The target is an organic solvent tolerance-like N-terminal domain-containing protein from unclassified Bdellovibrionales, possibly a single domain of it: MKKLFFIISLLTISTLTLAQTQSVLVDCRPAWGPMGGSIVTLKGDLDLTDLDTGAKQAEGELMVIISDAMDGIILNQTAQFVGQYENIDGKASATVDTTINGVDVVAKINFSDKNLSRLEYKGRSHRMNCAK

The starting binder is a nanobody: QVQLQESGGGLVQAGGSLRLSCAVSGSIFIIRLAGWYRQAPGKQREFVASILRDGSTNYRDSVKGRFTISRDNAKNTVYLQMNSLKPEDTAVYYCNAYLSYRYGGNSIEKYWGQGTQVTVSS

The site lies mostly on the target's strands, where Val82 and Thr98 offer packing surfaces, Gln57 and Gln84 offer hydrogen bonds, and Asp97 and Asp104 form an acidic patch. A target loop adds Leu51 and Thr53. Numbering is sequential along each chain, rather than by an antibody scheme.

Every binding outcome here comes from evaluating a predicted structure, with nothing measured. Each step is compared with the parent sequence, the best design so far.

## Step 1: Y59L

Binder Tyr59, in CDR2, only grazes target Thr53. With leucine there, the modelled interface improves greatly, and Y59L enters the parent sequence. Leu59 is just as peripheral, although binder Tyr98 gains a hydrogen bond to target Gln57. The local contacts do not explain so large a gain.

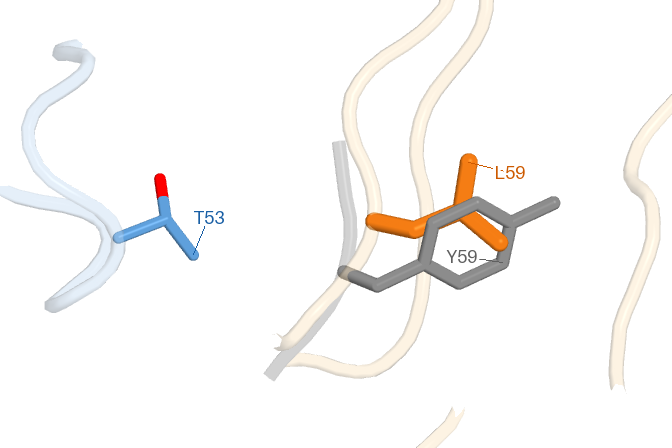
Y59L beside target Thr53, with the old side chain gray, the new one orange and the target blue. The close-ups each come from a single predicted structure, whose polar contacts are dashed; some don't hold up in repeat predictions, and the text doesn't count them.

## Step 2: Y98N

In CDR3, binder Tyr98 hydrogen-bonds to target Gln57 and Glu59 and lies against both, as well as Val82. Asparagine is predicted to be strongly deleterious. No reliable pose emerges, probably because a short amide lacks the ring's reach and packing surface.

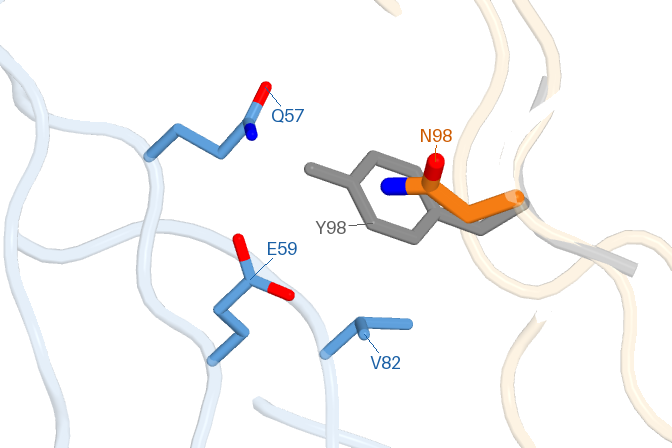
Y98N overlaid on the parent's pose, with target Gln57, Glu59 and Val82.

## Step 3: I108L

Binder Ile108, also in CDR3, nestles against target Gln80, Val82 and Thr98. The leucine variant is predicted to bind far worse and cannot be placed with confidence. Since these residues are isomers, shape is the likely issue: isoleucine branches at the beta carbon, leucine one carbon farther out.

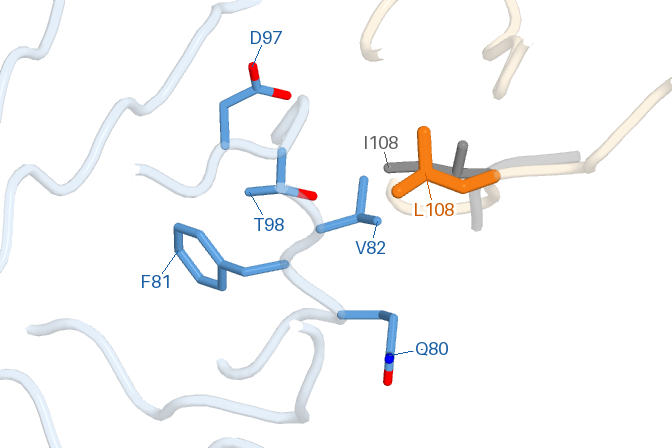
I108L among target Gln80, Val82 and Thr98.

## Step 4: R53N and I108V

Binder Arg53 forms a salt bridge with target Asp104, while Ile108 meets target Gln80, Val82 and Thr98. Predicted binding is essentially unchanged by the pair, and the parent sequence stays. Asn53 rests on target Asp97, Val108 keeps only Thr98, and binder Ser107 gains hydrogen bonds to the target backbone. Valine's beta branch may make it tolerable, though the substitutions could also offset each other.

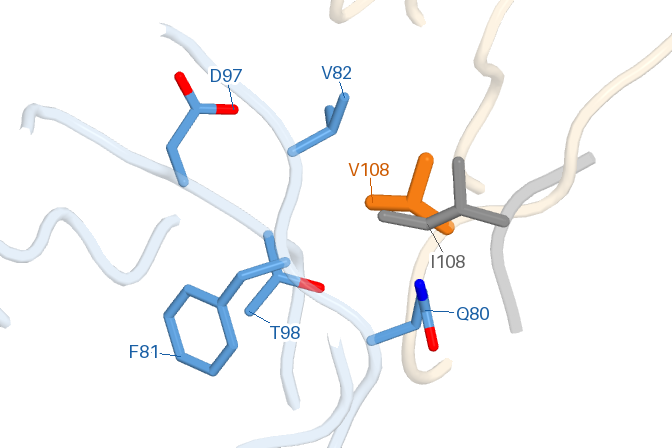
I108V with target Gln80, Val82 and Thr98.

## Step 5: R32K

From CDR1, binder Arg32 forms salt bridges with target Asp97 and Asp104 and hydrogen-bonds to Thr99 and the Thr98 backbone. Lysine underperforms badly in silico, giving no dependable pose. Charge alone seems insufficient, perhaps because arginine's broad guanidinium group can engage several partners at once.

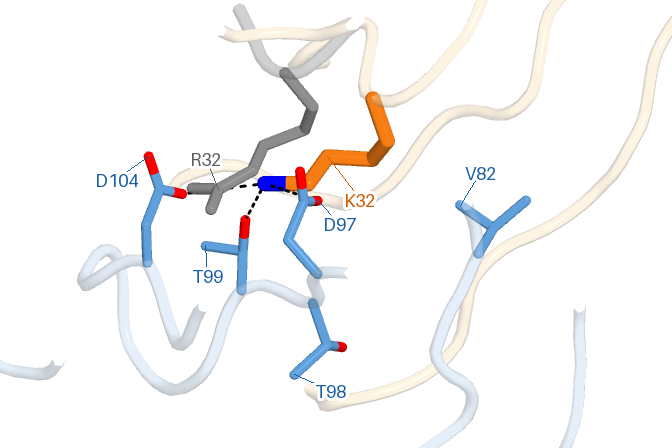
R32K facing target Asp97, Thr98, Thr99 and Asp104.

## Step 6: Y98G and R102N

Binder Tyr98 covers target Gln57, Glu59 and Val82, whereas binder Arg102 merely brushes target Gly102. Predicted binding is sharply reduced, and the binder's placement becomes uncertain. Losing the ring is the likelier cause, given step 2, but neither substitution is tested alone.

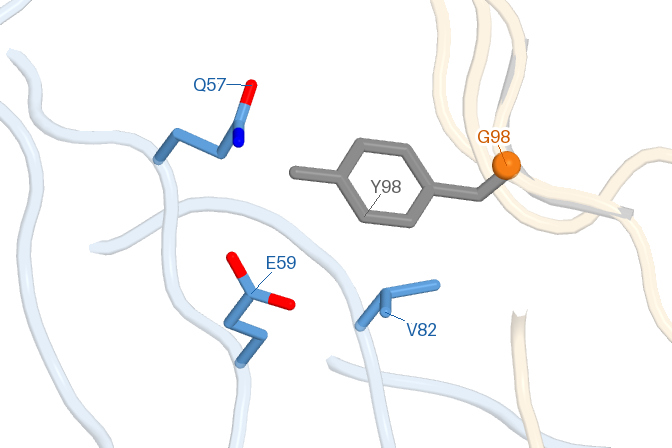
Y98G superimposed on the parent's pose, near target Gln57, Glu59 and Val82.

## Step 7: S50R and R53V

Binder Ser50 hydrogen-bonds to target Gln84, and Arg53 pairs with target Asp104. With both replaced, the modelled interface deteriorates. Arg50 keeps the Gln84 bond and reaches target Leu51, but Val53 hardly meets Asp97, and binder Asn58 loses its bond to target Thr53. Added bulk at position 50 or reduced contact at 53 could be responsible.

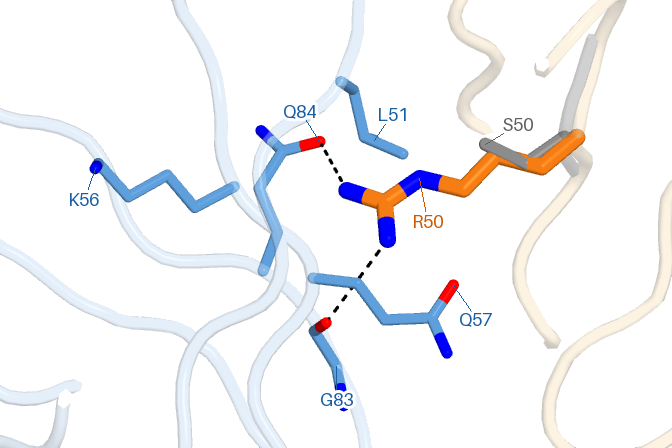
S50R with the parent laid onto the new pose, near target Leu51, Gln57 and Gln84.

## Step 8: S100N and I108R

Binder Ser100 hydrogen-bonds to target Thr99, and Ile108 sits on target Gln80, Val82 and Thr98. Together, the substitutions are predicted to be highly deleterious. No convincing complex forms; a long, charged side chain plausibly suits the Val82 surface poorly, though Asn100 may contribute.

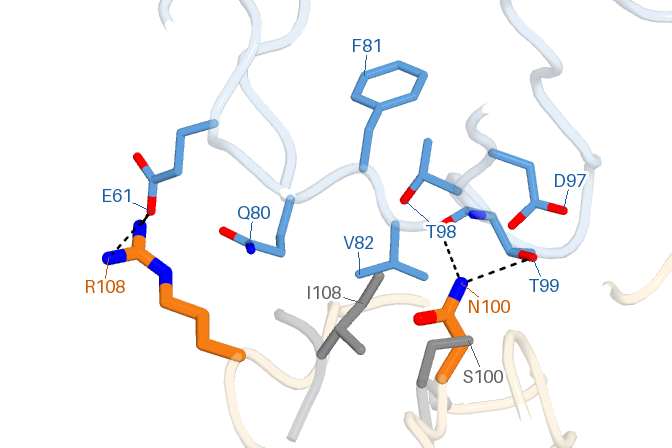
I108R and S100N with target Gln80, Val82, Thr98 and Thr99.

## Step 9: R53W and S56G

Binder Arg53 has its salt bridge to target Asp104, while Ser56 skims target Gln84. This variant outperforms the parent sequence in silico and replaces it. Trp53 lies against target Asp97 and Asp104, and Gly56 makes no lasting contact. Binder Asn106 gains a backbone hydrogen bond with target Gln80, and Ile108 reaches target Phe81. Broad indole packing may compensate for the salt bridge, or glycine may relax the loop; their effects cannot be separated.

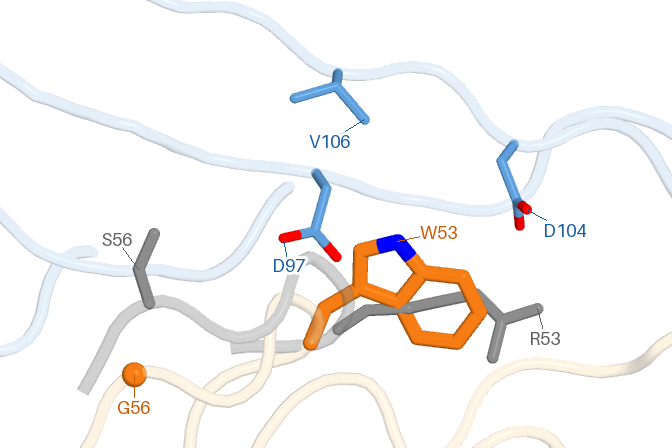
R53W and S56G with target Asp97, Asp104 and Val106.

## Step 10: R32P

In the new parent sequence, binder Arg32 still bonds to target Asp97, Asp104 and Thr99, and leans on Val82 and Thr98. Proline greatly reduces predicted binding, leaving no credible pose. It offers neither charge nor hydrogen-bond donors, and may also distort CDR1.

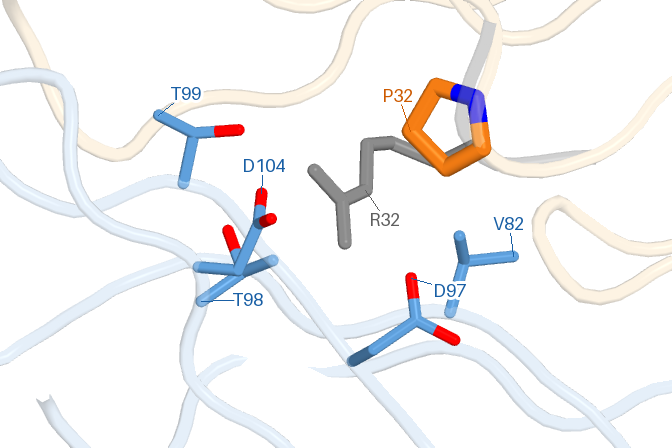
R32P overlaid on the parent's pose, with target Asp97, Thr99 and Asp104.

## Step 11: G105S

Binder Gly105 lightly touches target Thr99, Ile100 and Asn101. Serine is predicted to be neutral and is not kept. It finds no steady partner, binder Asn106 trades its bond to target Gln77 for bonds to Asn101, and binder Leu33 loses some packing. Gains and losses may roughly cancel.

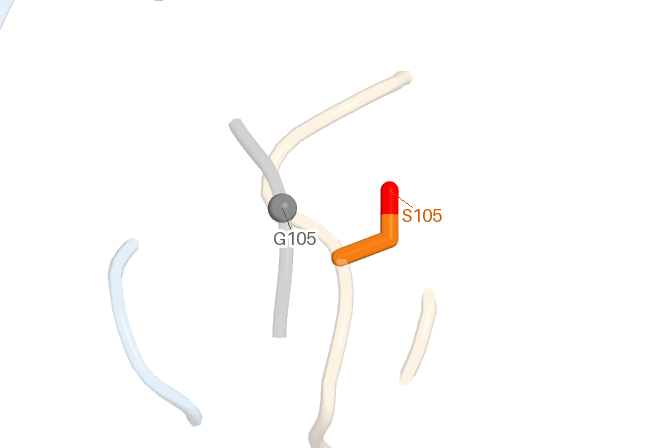
G105S, with no target residue close enough to draw.

## Step 12: S107L

Binder Ser107 makes only glancing contact with target Gln80. With leucine, the design is predicted to bind worse. Leu107 has no stable contact and the pose shifts: new hydrogen bonds form, but binder Arg32, Phe47 and Trp53 lose contacts with target Thr99, Leu51 and Asp97, respectively. The cost therefore appears indirect.

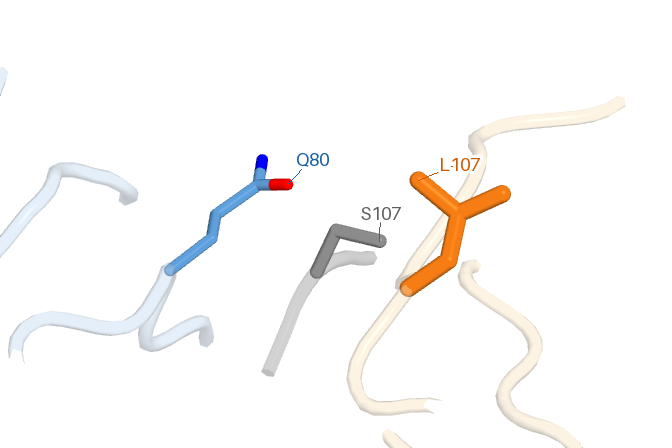
S107L beside target Gln80.

## Step 13: R32H

Histidine replaces binder Arg32, the partner of target Asp97, Asp104 and Thr99. The modelled interface deteriorates severely, with no trustworthy pose. Shorter and mostly uncharged at neutral pH, histidine probably cannot span the acidic patch.

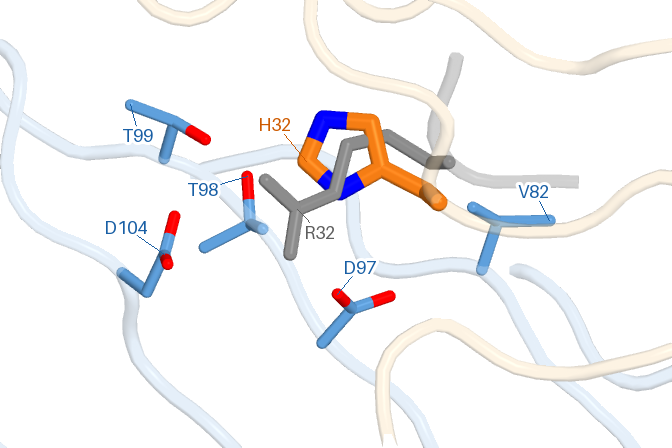
R32H facing target Asp97, Thr99 and Asp104.

## Step 14: Y98D

Aspartate takes the place of binder Tyr98, which contacts target Gln57, Glu59 and Val82. Predicted binding falls steeply, and the pose is unresolved. As in earlier substitutions here, the missing ring is the likely problem, perhaps compounded by repulsion from Glu59.

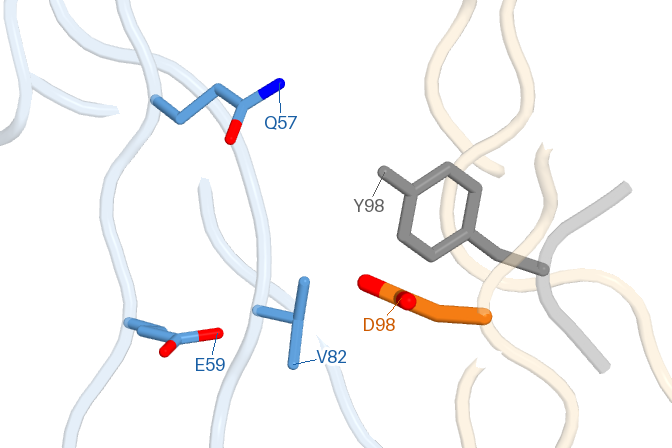
Y98D near target Gln57, Glu59 and Val82.

## Step 15: N58F and N106L

Binder Asn58 touches target Leu51 and hydrogen-bonds to Gln84. Binder Asn106 bonds to target Gln77 and the backbones of Thr78 and Gln80, while resting on Ala79 and Ile100. The double variant underperforms by a wide margin in silico. Phe58 meets target Ala55, Gln84 and Glu86, and Leu106 retains only Ile100. Hydrophobic packing apparently fails to replace the hydrogen bonds, though each substitution's share is unknown.

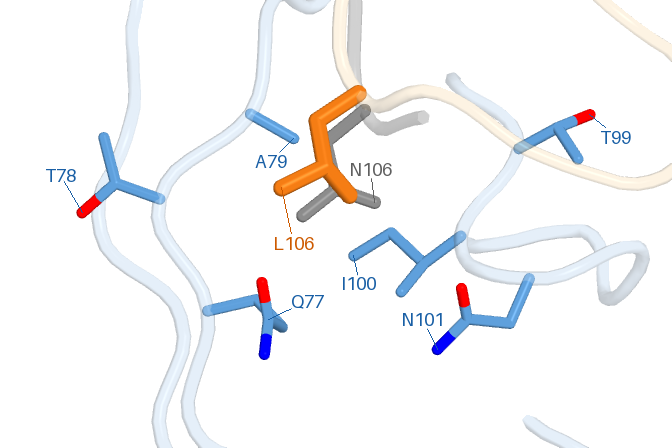
N106L with target Gln77, Thr78, Ala79 and Ile100.

## Step 16: I108H

Binder Ile108 now fits against target Gln80, Phe81, Val82 and Thr98. Histidine is predicted to be strongly deleterious. The model settles on no clear pose, suggesting that a flat, polar ring cannot stand in for a compact, branched hydrocarbon.

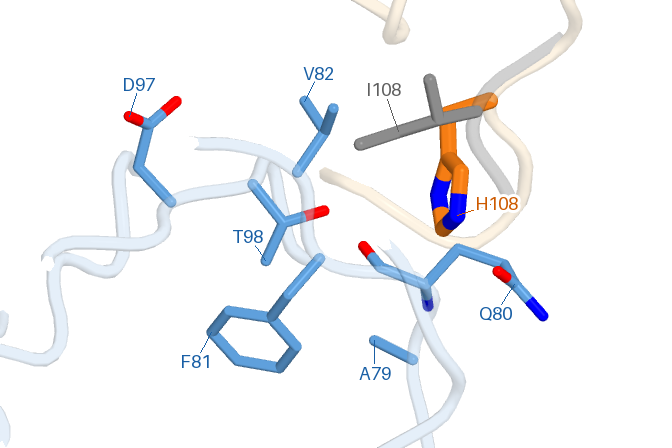
I108H superimposed on the parent's pose, among target Gln80, Phe81, Val82 and Thr98.

## Step 17: N106S

Binder Asn106 hydrogen-bonds along the target strand at Gln77, Thr78 and Gln80. With serine, predicted binding is reduced. Only packing against target Ile100 remains, so serine, although polar, is probably too short to reproduce the amide's bonds.

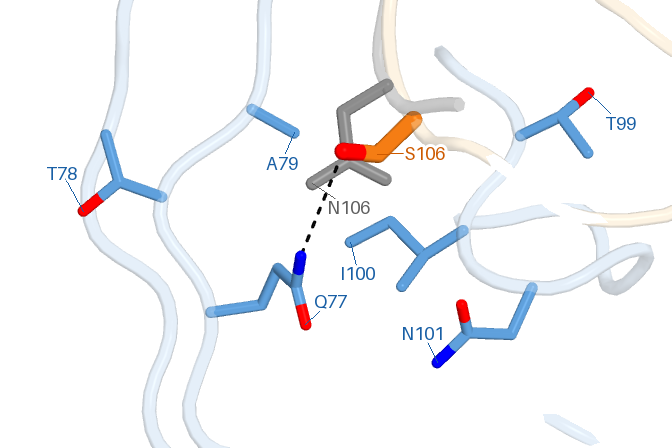
N106S with target Gln77, Thr78, Ala79 and Ile100.

## The resulting design

The best design, from step 9, carries R53W, S56G and Y59L: QVQLQESGGGLVQAGGSLRLSCAVSGSIFIIRLAGWYRQAPGKQREFVASILWDGGTNLRDSVKGRFTISRDNAKNTVYLQMNSLKPEDTAVYYCNAYLSYRYGGNSIEKYWGQGTQVTVSS

It is predicted to bind far better than the starting nanobody, with moderate confidence in the modelled interface.

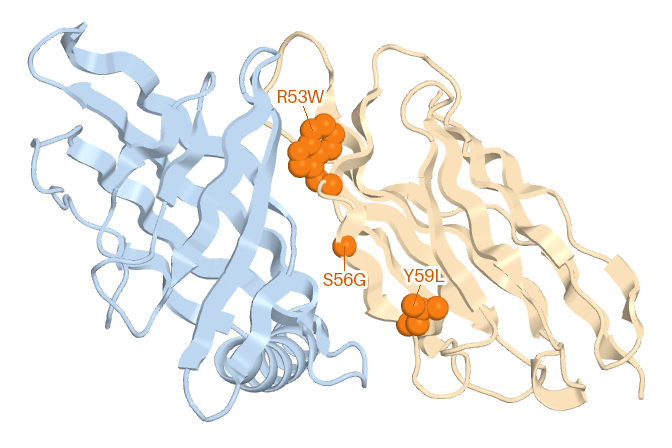
The final complex, with the target pale blue, the binder pale orange and the substituted side chains as orange spheres.

The predictions favor a binder anchored by Arg32, Tyr98 and Ile108. Position 32 appears to need arginine for the target's Asp97 and Asp104, and position 98 a tyrosine that both packs and hydrogen-bonds around target Gln57, Glu59 and Val82. Position 108 favors a beta-branched hydrophobic residue against target Val82 and Thr98, with valine tolerated in the one pairing tried. Binder Asn106 supports these anchors with an amide that bonds along a target strand.

The predicted gains come from CDR2, through Leu59 and the combination of Trp53 with Gly56. The predictions argue against removing the ring at binder position 98, putting polar or charged residues at 108, giving up the amide at 106 or placing leucine at 107. They also disfavor R32K and I108L, however conservative those substitutions look.